# Substitutions in a nanobody against a NusG-like protein

The target is a NusG-like N-terminal domain-containing protein from unclassified Euryarchaeota.

Target sequence: MDDRNLWILSYDVDGRDRSTASRVCHLIFGRKNTTTEAGITKPYEQAGFIHRPGVVWVGQSVLILPRGDAMELRRRLEGMGVSVGLGRLTIGDPDLTVFRRRRRRGTSS

Starting nanobody: QLQLVESGGGLVQAGGSMRLSCAASRNIRKDLVGWHRQAPGKQRELVAKILNGVTFYADSVKGRFTISRDNTKNTVYLQMNSLKVEDTAVYYCAAEDLFRNATYWGQGTQVTVSS

Here is the predicted structure of the unmutated complex.
Amino acid sequence: MDDRNLWILSYDVDGRDRSTASRVCHLIFGRKNTTTEAGITKPYEQAGFIHRPGVVWVGQSVLILPRGDAMELRRRLEGMGVSVGLGRLTIGDPDLTVFRRRRRRGTSS
Amino acid sequence: QLQLVESGGGLVQAGGSMRLSCAASRNIRKDLVGWHRQAPGKQRELVAKILNGVTFYADSVKGRFTISRDNTKNTVYLQMNSLKVEDTAVYYCAAEDLFRNATYWGQGTQVTVSS
Repeated sequence: MDDRNLWILSYDVDGRDRSTASRVCHLIFGRKNTTTEAGITKPYEQAGFIHRPGVVWVGQSVLILPRGDAMELRRRLEGMGVSVGLGRLTIGDPDLTVFRRRRRRGTSS
Repeated sequence: QLQLVESGGGLVQAGGSMRLSCAASRNIRKDLVGWHRQAPGKQRELVAKILNGVTFYADSVKGRFTISRDNTKNTVYLQMNSLKVEDTAVYYCAAEDLFRNATYWGQGTQVTVSS
């Protein structure tokens, strides 16, 4: 991955706004959901940003991710009224291996 | 505003070690904090950054330098091992407030590595 395409994104959601905080959590980490086809309700999982290639949640409200994903996530968070900070990474490969193993999620939650 | 004060620089022999400190006037846990250096006649270059336990290093220092943070003291450190003459520079601490898109710089501390 070209490190000059990696970005760091920080967001600040008021924890007292529980509706917005829940929506942000689902956007980033995903959730379990249901769908109905031909009268039958089936479970399915909505993927969050952390399930995309190259996206890593590094704790608190901080992600490291490709530029395109960073711009999309910023736009969607700002659309929810969430403050977003954004910075560009300009040096070599970050050591993200410990975070990827601990924070990588399937299609659950 | 944010004030940054570097310390710990000086003269050291090649192969030696030195630790730089960057003390901040406020909590910097949400800031992207880094060390930069500028050798005479050269452009300032990024050495290392840290945010929330994630560290980033320039290739020229990887394996020799370690950046760390003590949030209880609002201080960021740069441990420099296996120093080379090429590491001679003024080292600057910088903190990036990602939400305000603002960067704050310290005054710099001289590191001189003698052969």

Every structure and binding outcome here is computed by a structure prediction model, and none is measured in an experiment.

Trial 1. K49W+L51W, both in CDR2, gives a large predicted loss against the starting design, which remains the baseline. Binder Leu51 originally rests against target Ile8 and Val62, while binder Lys49 only grazes target Arg88. With the tryptophans, the nanobody cannot be placed with confidence. Such bulky rings may crowd the target's strands, though neither can be blamed individually.

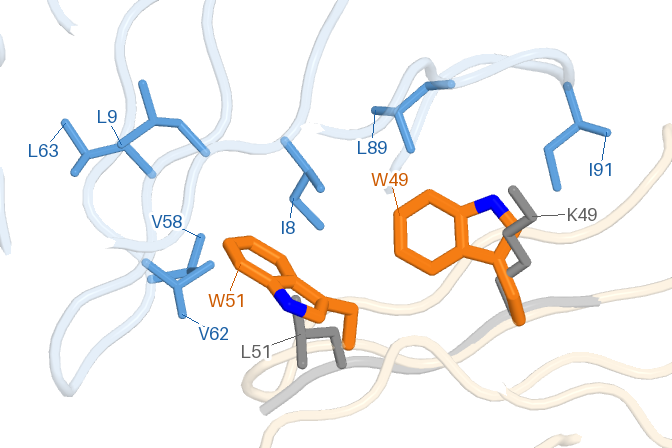
K49W+L51W laid onto the earlier pose, with old side chains gray, new ones orange and target residues, including Ile8, Val58 and Val62, blue. Here and below, any dashes link polar atoms that lie close in one sampled model; the discussion ignores those that don't recur across predictions.

Trial 2. L32M, in CDR1, scores below the baseline and is dropped. Binder Leu32 lies against target Ile8, and the methionine variant has no reliable pose. Both side chains are hydrophobic, so the difference may lie in shape, with branched leucine fitting better than a longer, more flexible chain.

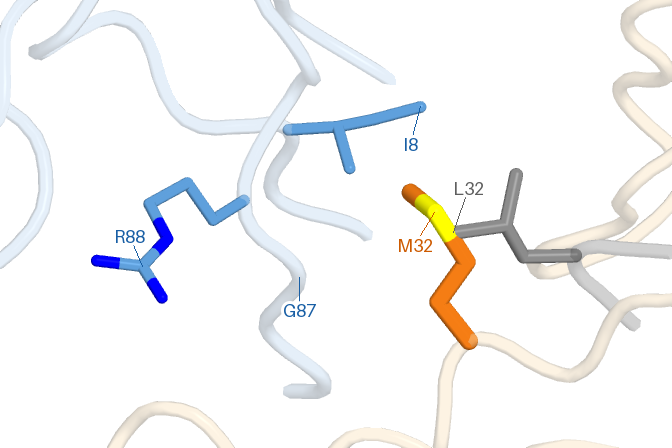
L32M beside target Ile8, Gly87 and Arg88.

Trial 3. With L51Y+F56L in CDR2, predicted binding is improved, and the pair joins the baseline. Binder Tyr51 keeps leucine's contacts with target Ile8 and Val62 and adds a hydrogen bond to target Ser10. Binder Leu56 still meets target Ile91 and Pro94 but gives up phenylalanine's reach to target Ile8, Ile64 and Leu89. Tyrosine plausibly suits a hydrophobic patch with a serine at its edge, although this trial cannot divide the credit.

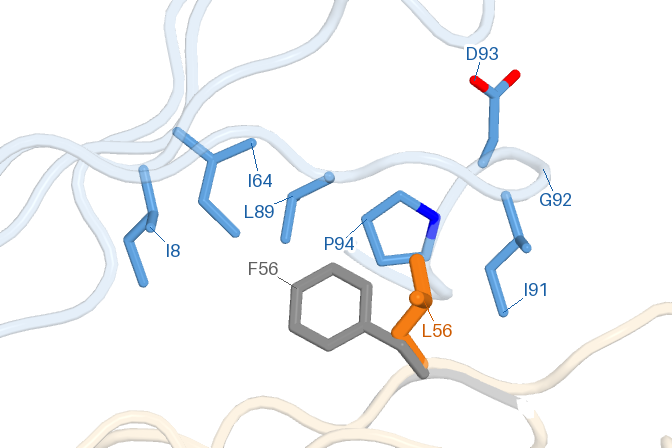
F56L among target residues including Ile8, Ile64, Leu89, Ile91 and Pro94.

Trial 4. K30R+G53S brings a predicted gain, and both substitutions are carried forward. In CDR1, Lys30 has no consistent partner, whereas Arg30 forms a salt bridge with target Asp12. In CDR2, Ser53 only brushes target Val58 and Phe99. Elsewhere, binder Tyr51 settles against target Ser10, and the binder's own Phe99 loses contact with target Asp12. The new charge pair looks like the main benefit, but serine may contribute too.

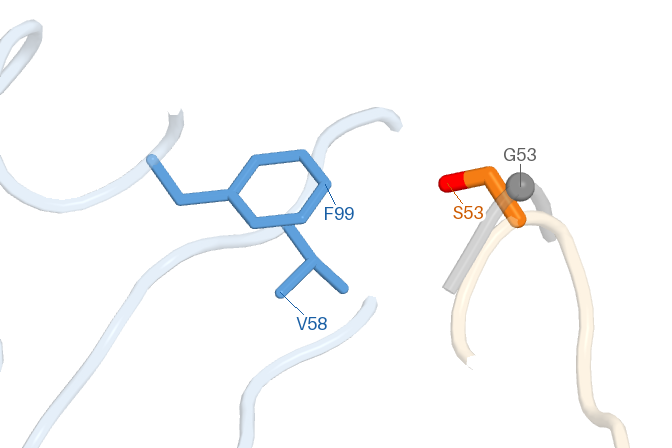
G53S with target Val58 and Phe99.

Trial 5. R30D+S53G scores far below the baseline and is discarded. The salt bridge from binder Arg30 to target Asp12 and the light contacts of binder Ser53 give way to an uncertain pose. Aspartate would bring a negative charge toward another negative charge, so repulsion is a reasonable inference, though the return to glycine is not tested separately.

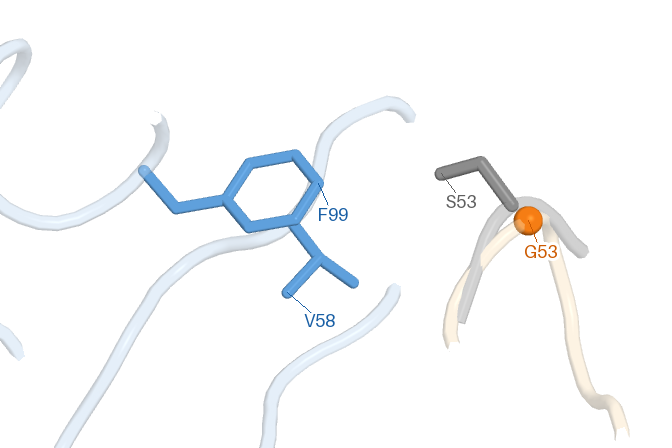
S53G laid onto the earlier pose, near target Val58 and Phe99.

Trial 6. L56Y reduces predicted binding, so leucine stays. In the current baseline, binder Leu56 sits against target Leu89, Ile91 and Pro94. Tyrosine instead meets target Asp3, Leu89 and Thr90 in a shifted pose, which also brings binder Lys49 against target Leu89. Phenylalanine occupies this site in the starting design, so the difficulty may be the polar hydroxyl in a hydrophobic spot as much as the ring's size.

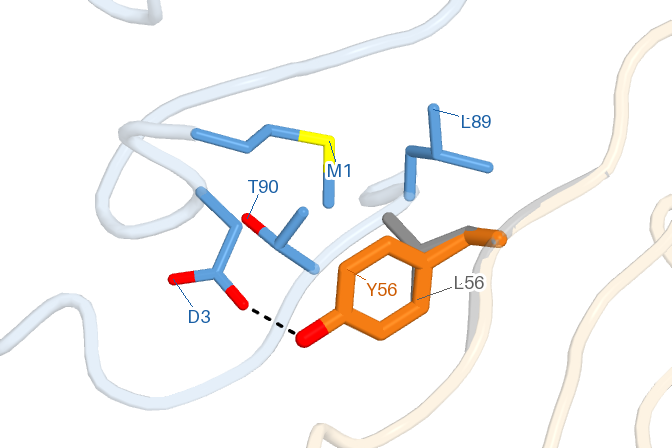
L56Y with target Met1, Asp3, Leu89 and Thr90, the old binder laid onto the new pose.

Trial 7. Y51I+S53G is a predicted loss and is not kept. Binder Ile51 retains target Ile8 but loses target Val62 and Ser10, hydrogen bond included, while binder Gly53 just skims target Phe99. Binder Leu98 also loses a backbone hydrogen bond with target Leu86. New contacts, from binder Asn52 to the backbone of target Gly59 and from binder Phe99 to target Asp12, apparently do not compensate. Isoleucine is probably too short to span tyrosine's patch.

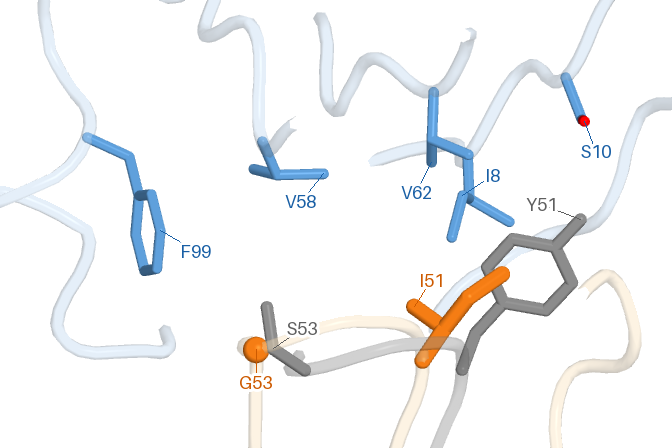
Y51I+S53G with target Ile8, Ser10, Val58, Val62 and Phe99.

Trial 8. Y51L on its own scores below the baseline, which keeps its tyrosine. Leucine still covers target Ile8 and Val62 but neither touches target Ser10 nor hydrogen bonds to it. The nanobody shifts, and its Lys49 loses a hydrogen bond to the backbone of target Arg88. This isolates the preference for tyrosine and suggests that reaching the serine is part of its value.

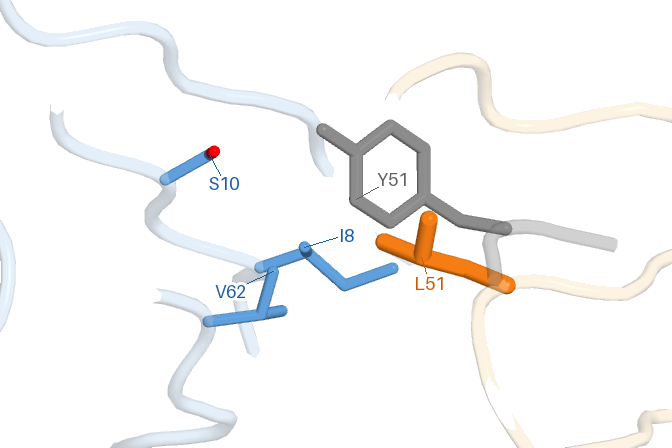
Y51L beside target Ile8, Ser10 and Val62.

Trial 9. L32R+A58L produces a large predicted loss, and neither is retained. In the baseline, binder Leu32 lightly touches target Ile8, Gly87, Arg88 and Leu89, and binder Ala58, in CDR2, grazes target Ile91. The variant has no dependable placement. A positive charge near target Arg88 could be unfavorable, as could extra bulk at binder position 58.

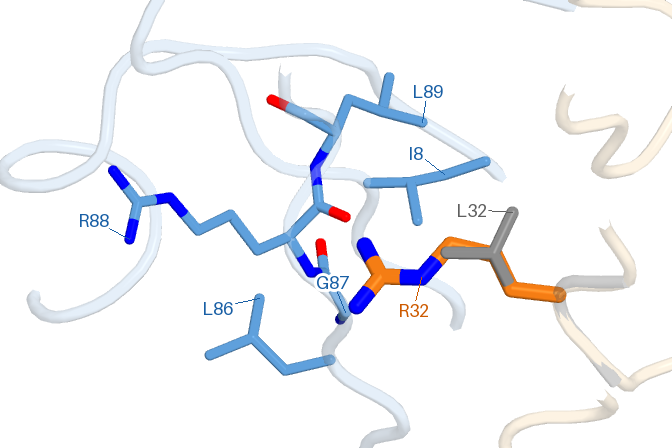
L32R laid onto the earlier pose, with target Ile8 and Leu86 through Leu89.

Trial 10. With L32F+Y51L, predicted binding is sharply reduced, and the baseline stands. Binder Phe32 presses more closely on target Ile8 and Leu89 than leucine does, but binder Leu51 gives up target Ser10. The pose moves, breaking the hydrogen bond between binder Lys49 and the backbone of target Arg88. The loss exceeds that of Y51L alone, suggesting that the ring adds a cost despite its closer contact.

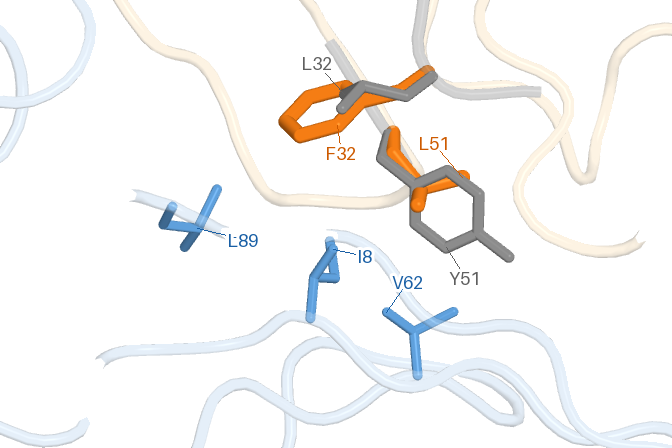
L32F+Y51L with target Ile8, Val62 and Leu89, the old binder laid onto the new pose.

Trial 11. N52R, in CDR2, scores above the baseline and is carried forward. Binder Asn52 makes only glancing contact with target Val62, whereas Arg52 hydrogen bonds to the backbone of Gln60 in a target loop. Arginine carries its hydrogen bond donors on a long, flexible chain, which probably helps it reach this stretch of backbone.

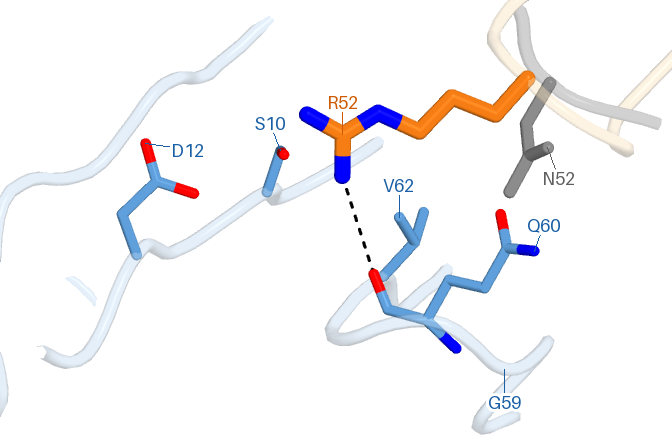
N52R with target Ser10, Asp12, Gly59, Gln60 and Val62.

Trial 12. R30K+D31Y, both in CDR1, falls far below the new baseline and is set aside. The salt bridge from binder Arg30 to target Asp12 disappears, lysine finds no lasting partner, and the pose shifts. Binder position 31 makes no consistent contact as either aspartate or tyrosine, so the missing bridge is the likelier cause.

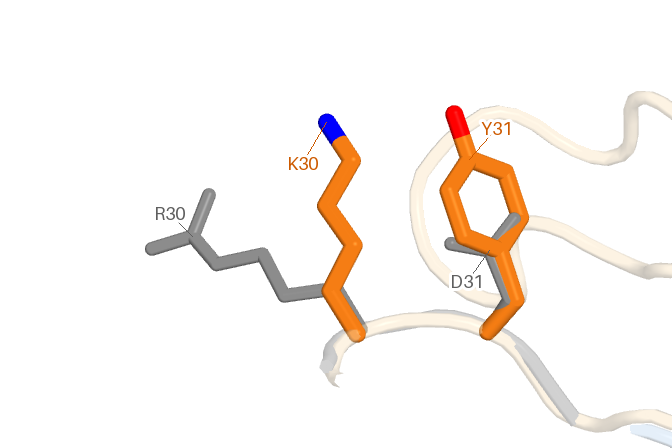
R30K+D31Y, the old binder laid onto the new pose, with no target residue near enough to draw.

Trial 13. Y51F+E96K leads to a large predicted loss, leaving the baseline as it is. Binder Phe51 preserves the packing against target Ile8, Ser10 and Val62 but lacks the hydroxyl for the hydrogen bond. In CDR3, Glu96 brushes target Leu86 and Gly87, while Lys96 has no stable contact. The missing hydroxyl, the charge reversal or both could be responsible.

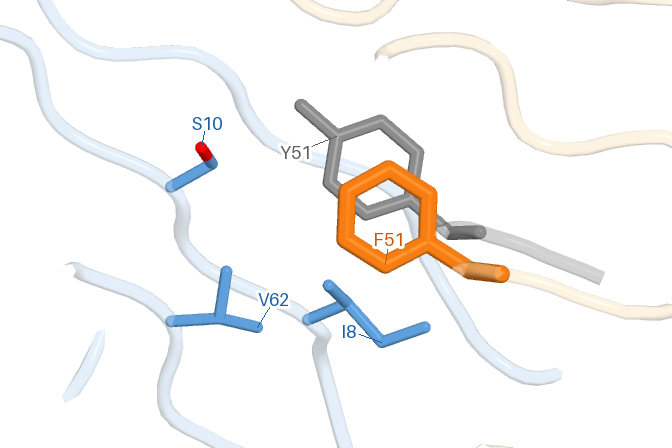
Y51F with target Ile8, Ser10 and Val62.

Trial 14. Y51L+L56G greatly reduces predicted binding and is dropped. The baseline sets binder Tyr51 against target Ile8, Ser10 and Val62, and binder Leu56 against target Pro94, while the variant cannot be positioned reliably. Glycine has no side chain to offer the proline and may loosen CDR2, plausibly compounding the loss of tyrosine.

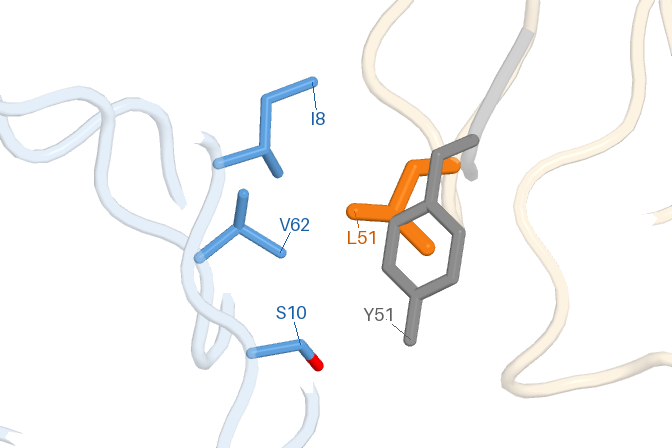
Y51L near target Ile8, Ser10 and Val62.

Trial 15. Y51L, now alone in the baseline carrying Arg52, scores far below it, and tyrosine stays. Leucine again holds target Ile8 and Val62 and loses target Ser10. This time the accompanying shift also costs binder Arg52 its hydrogen bond to the backbone of target Gln60. Tyrosine may help position its neighbor, which would explain the larger loss than in trial 8.

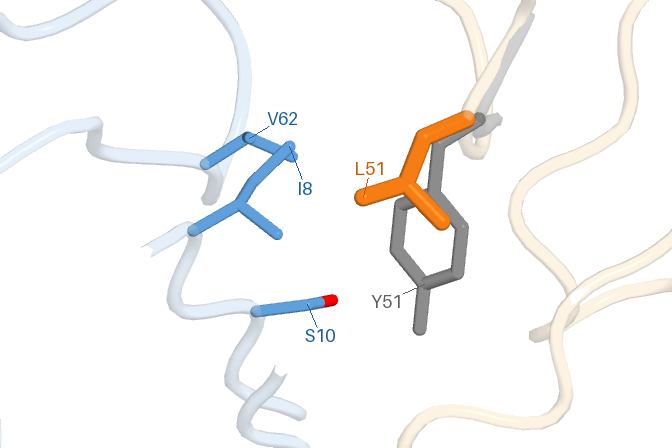
Y51L with target Ile8, Ser10 and Val62, the old binder laid onto the new pose.

Trial 16. R30K by itself causes a large predicted loss and is not adopted. Lysine keeps the positive charge but not the salt bridge to target Asp12. As the pose changes, binder Arg52 loses target Gln60 and binder Leu56 leaves target Pro94. Charge alone seems insufficient: arginine's longer reach and broad guanidinium group probably engage the carboxylate in a way that steadies the whole interface.

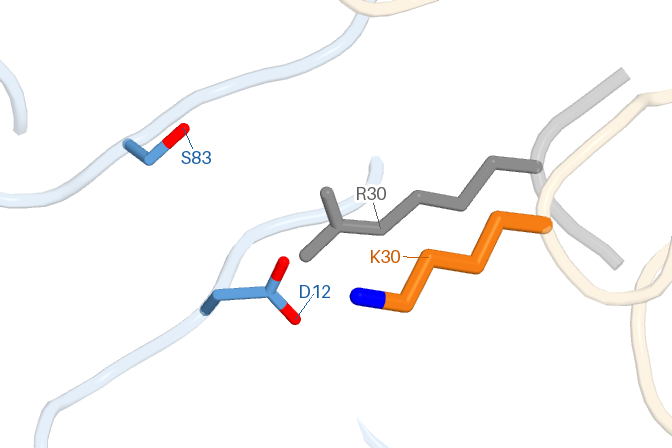
R30K with target Asp12 and Ser83.

Trial 17. With R30K+R52N, predicted binding is much reduced, so both arginines remain. Binder Lys30 only grazes target Asp12, and binder Asn52 brushes target Gln60 and Val62 without the hydrogen bond to the backbone. The shorter side chains appear to stay near their partners without engaging them, in line with the single substitutions in trials 11 and 16.

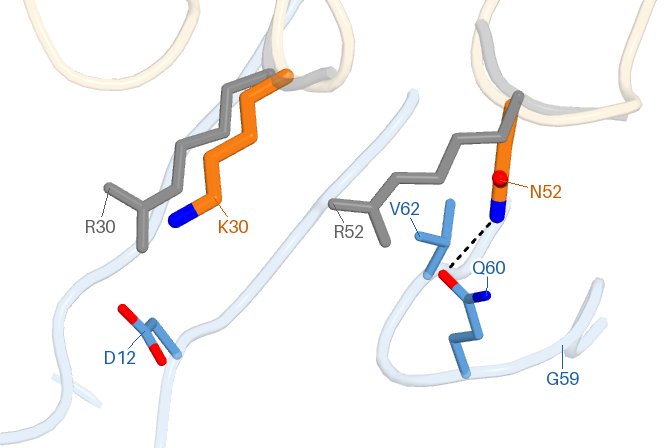
R30K+R52N with target Asp12, Gly59, Gln60 and Val62, the old binder laid onto the new pose.

Trial 18. Y51L+R52D scores far below the baseline and is discarded. Binder Leu51 keeps target Ile8 and Val62 but loses target Ser10, and binder Asp52 makes only faint contact with target Gln60. A charged aspartate side chain cannot donate a hydrogen bond as arginine does, so the loss plausibly reflects weaker polar anchoring at both CDR2 positions.

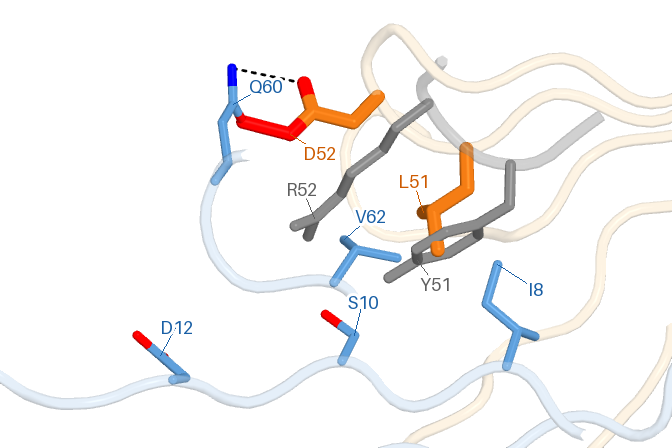
Y51L+R52D with target Ile8, Ser10, Asp12, Gln60 and Val62.

The best design overall comes from trial 11 and carries K30R+L51Y+N52R+G53S+F56L. It scores far above the starting nanobody, and its interface is predicted with moderate confidence.

Final nanobody: QLQLVESGGGLVQAGGSMRLSCAASRNIRRDLVGWHRQAPGKQRELVAKIYRSVTLYADSVKGRFTISRDNTKNTVYLQMNSLKVEDTAVYYCAAEDLFRNATYWGQGTQVTVSS

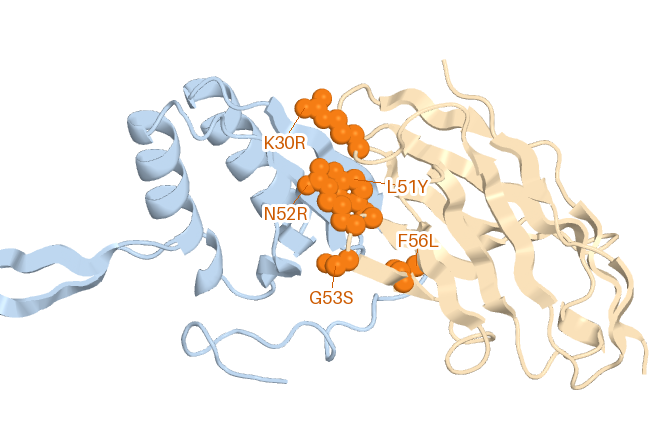
The final complex, with the target pale blue, the binder pale orange and side chains that differ from the start as orange spheres.

Against this target, the predictions favor hydrophobic packing on the strands, held in register by well-placed polar contacts. The clearest preferences are arginine at binder position 30 to pair with target Asp12, tyrosine at binder position 51 to cover target Ile8 and Val62 while hydrogen bonding to target Ser10, and arginine at binder position 52 to reach the backbone of target Gln60. At binder position 56, leucine against target Pro94 is favored over tyrosine, although neither F56L nor G53S is shown to help on its own.

The rest of the modelled interface comes from hydrophobic residues that are never varied. Binder Leu46, in the framework, meets target Ile91, and binder Val54 meets target Ile8, Val58 and Ile64. In CDR3, Leu98 lies along target Gly85 and Leu86, pairing backbone to backbone with the latter, while binder Phe99 covers target Ser10 and Ser83 through Gly85.

The predictions disfavor lysine at binder position 30, leucine at 51 and methionine at 32, mild as those substitutions may look. They also argue against aspartate at binder position 30 or 52, tryptophans at 49 and 51, isoleucine or phenylalanine at 51, arginine or phenylalanine at 32, and glycine at 56, though that evidence comes only from paired substitutions.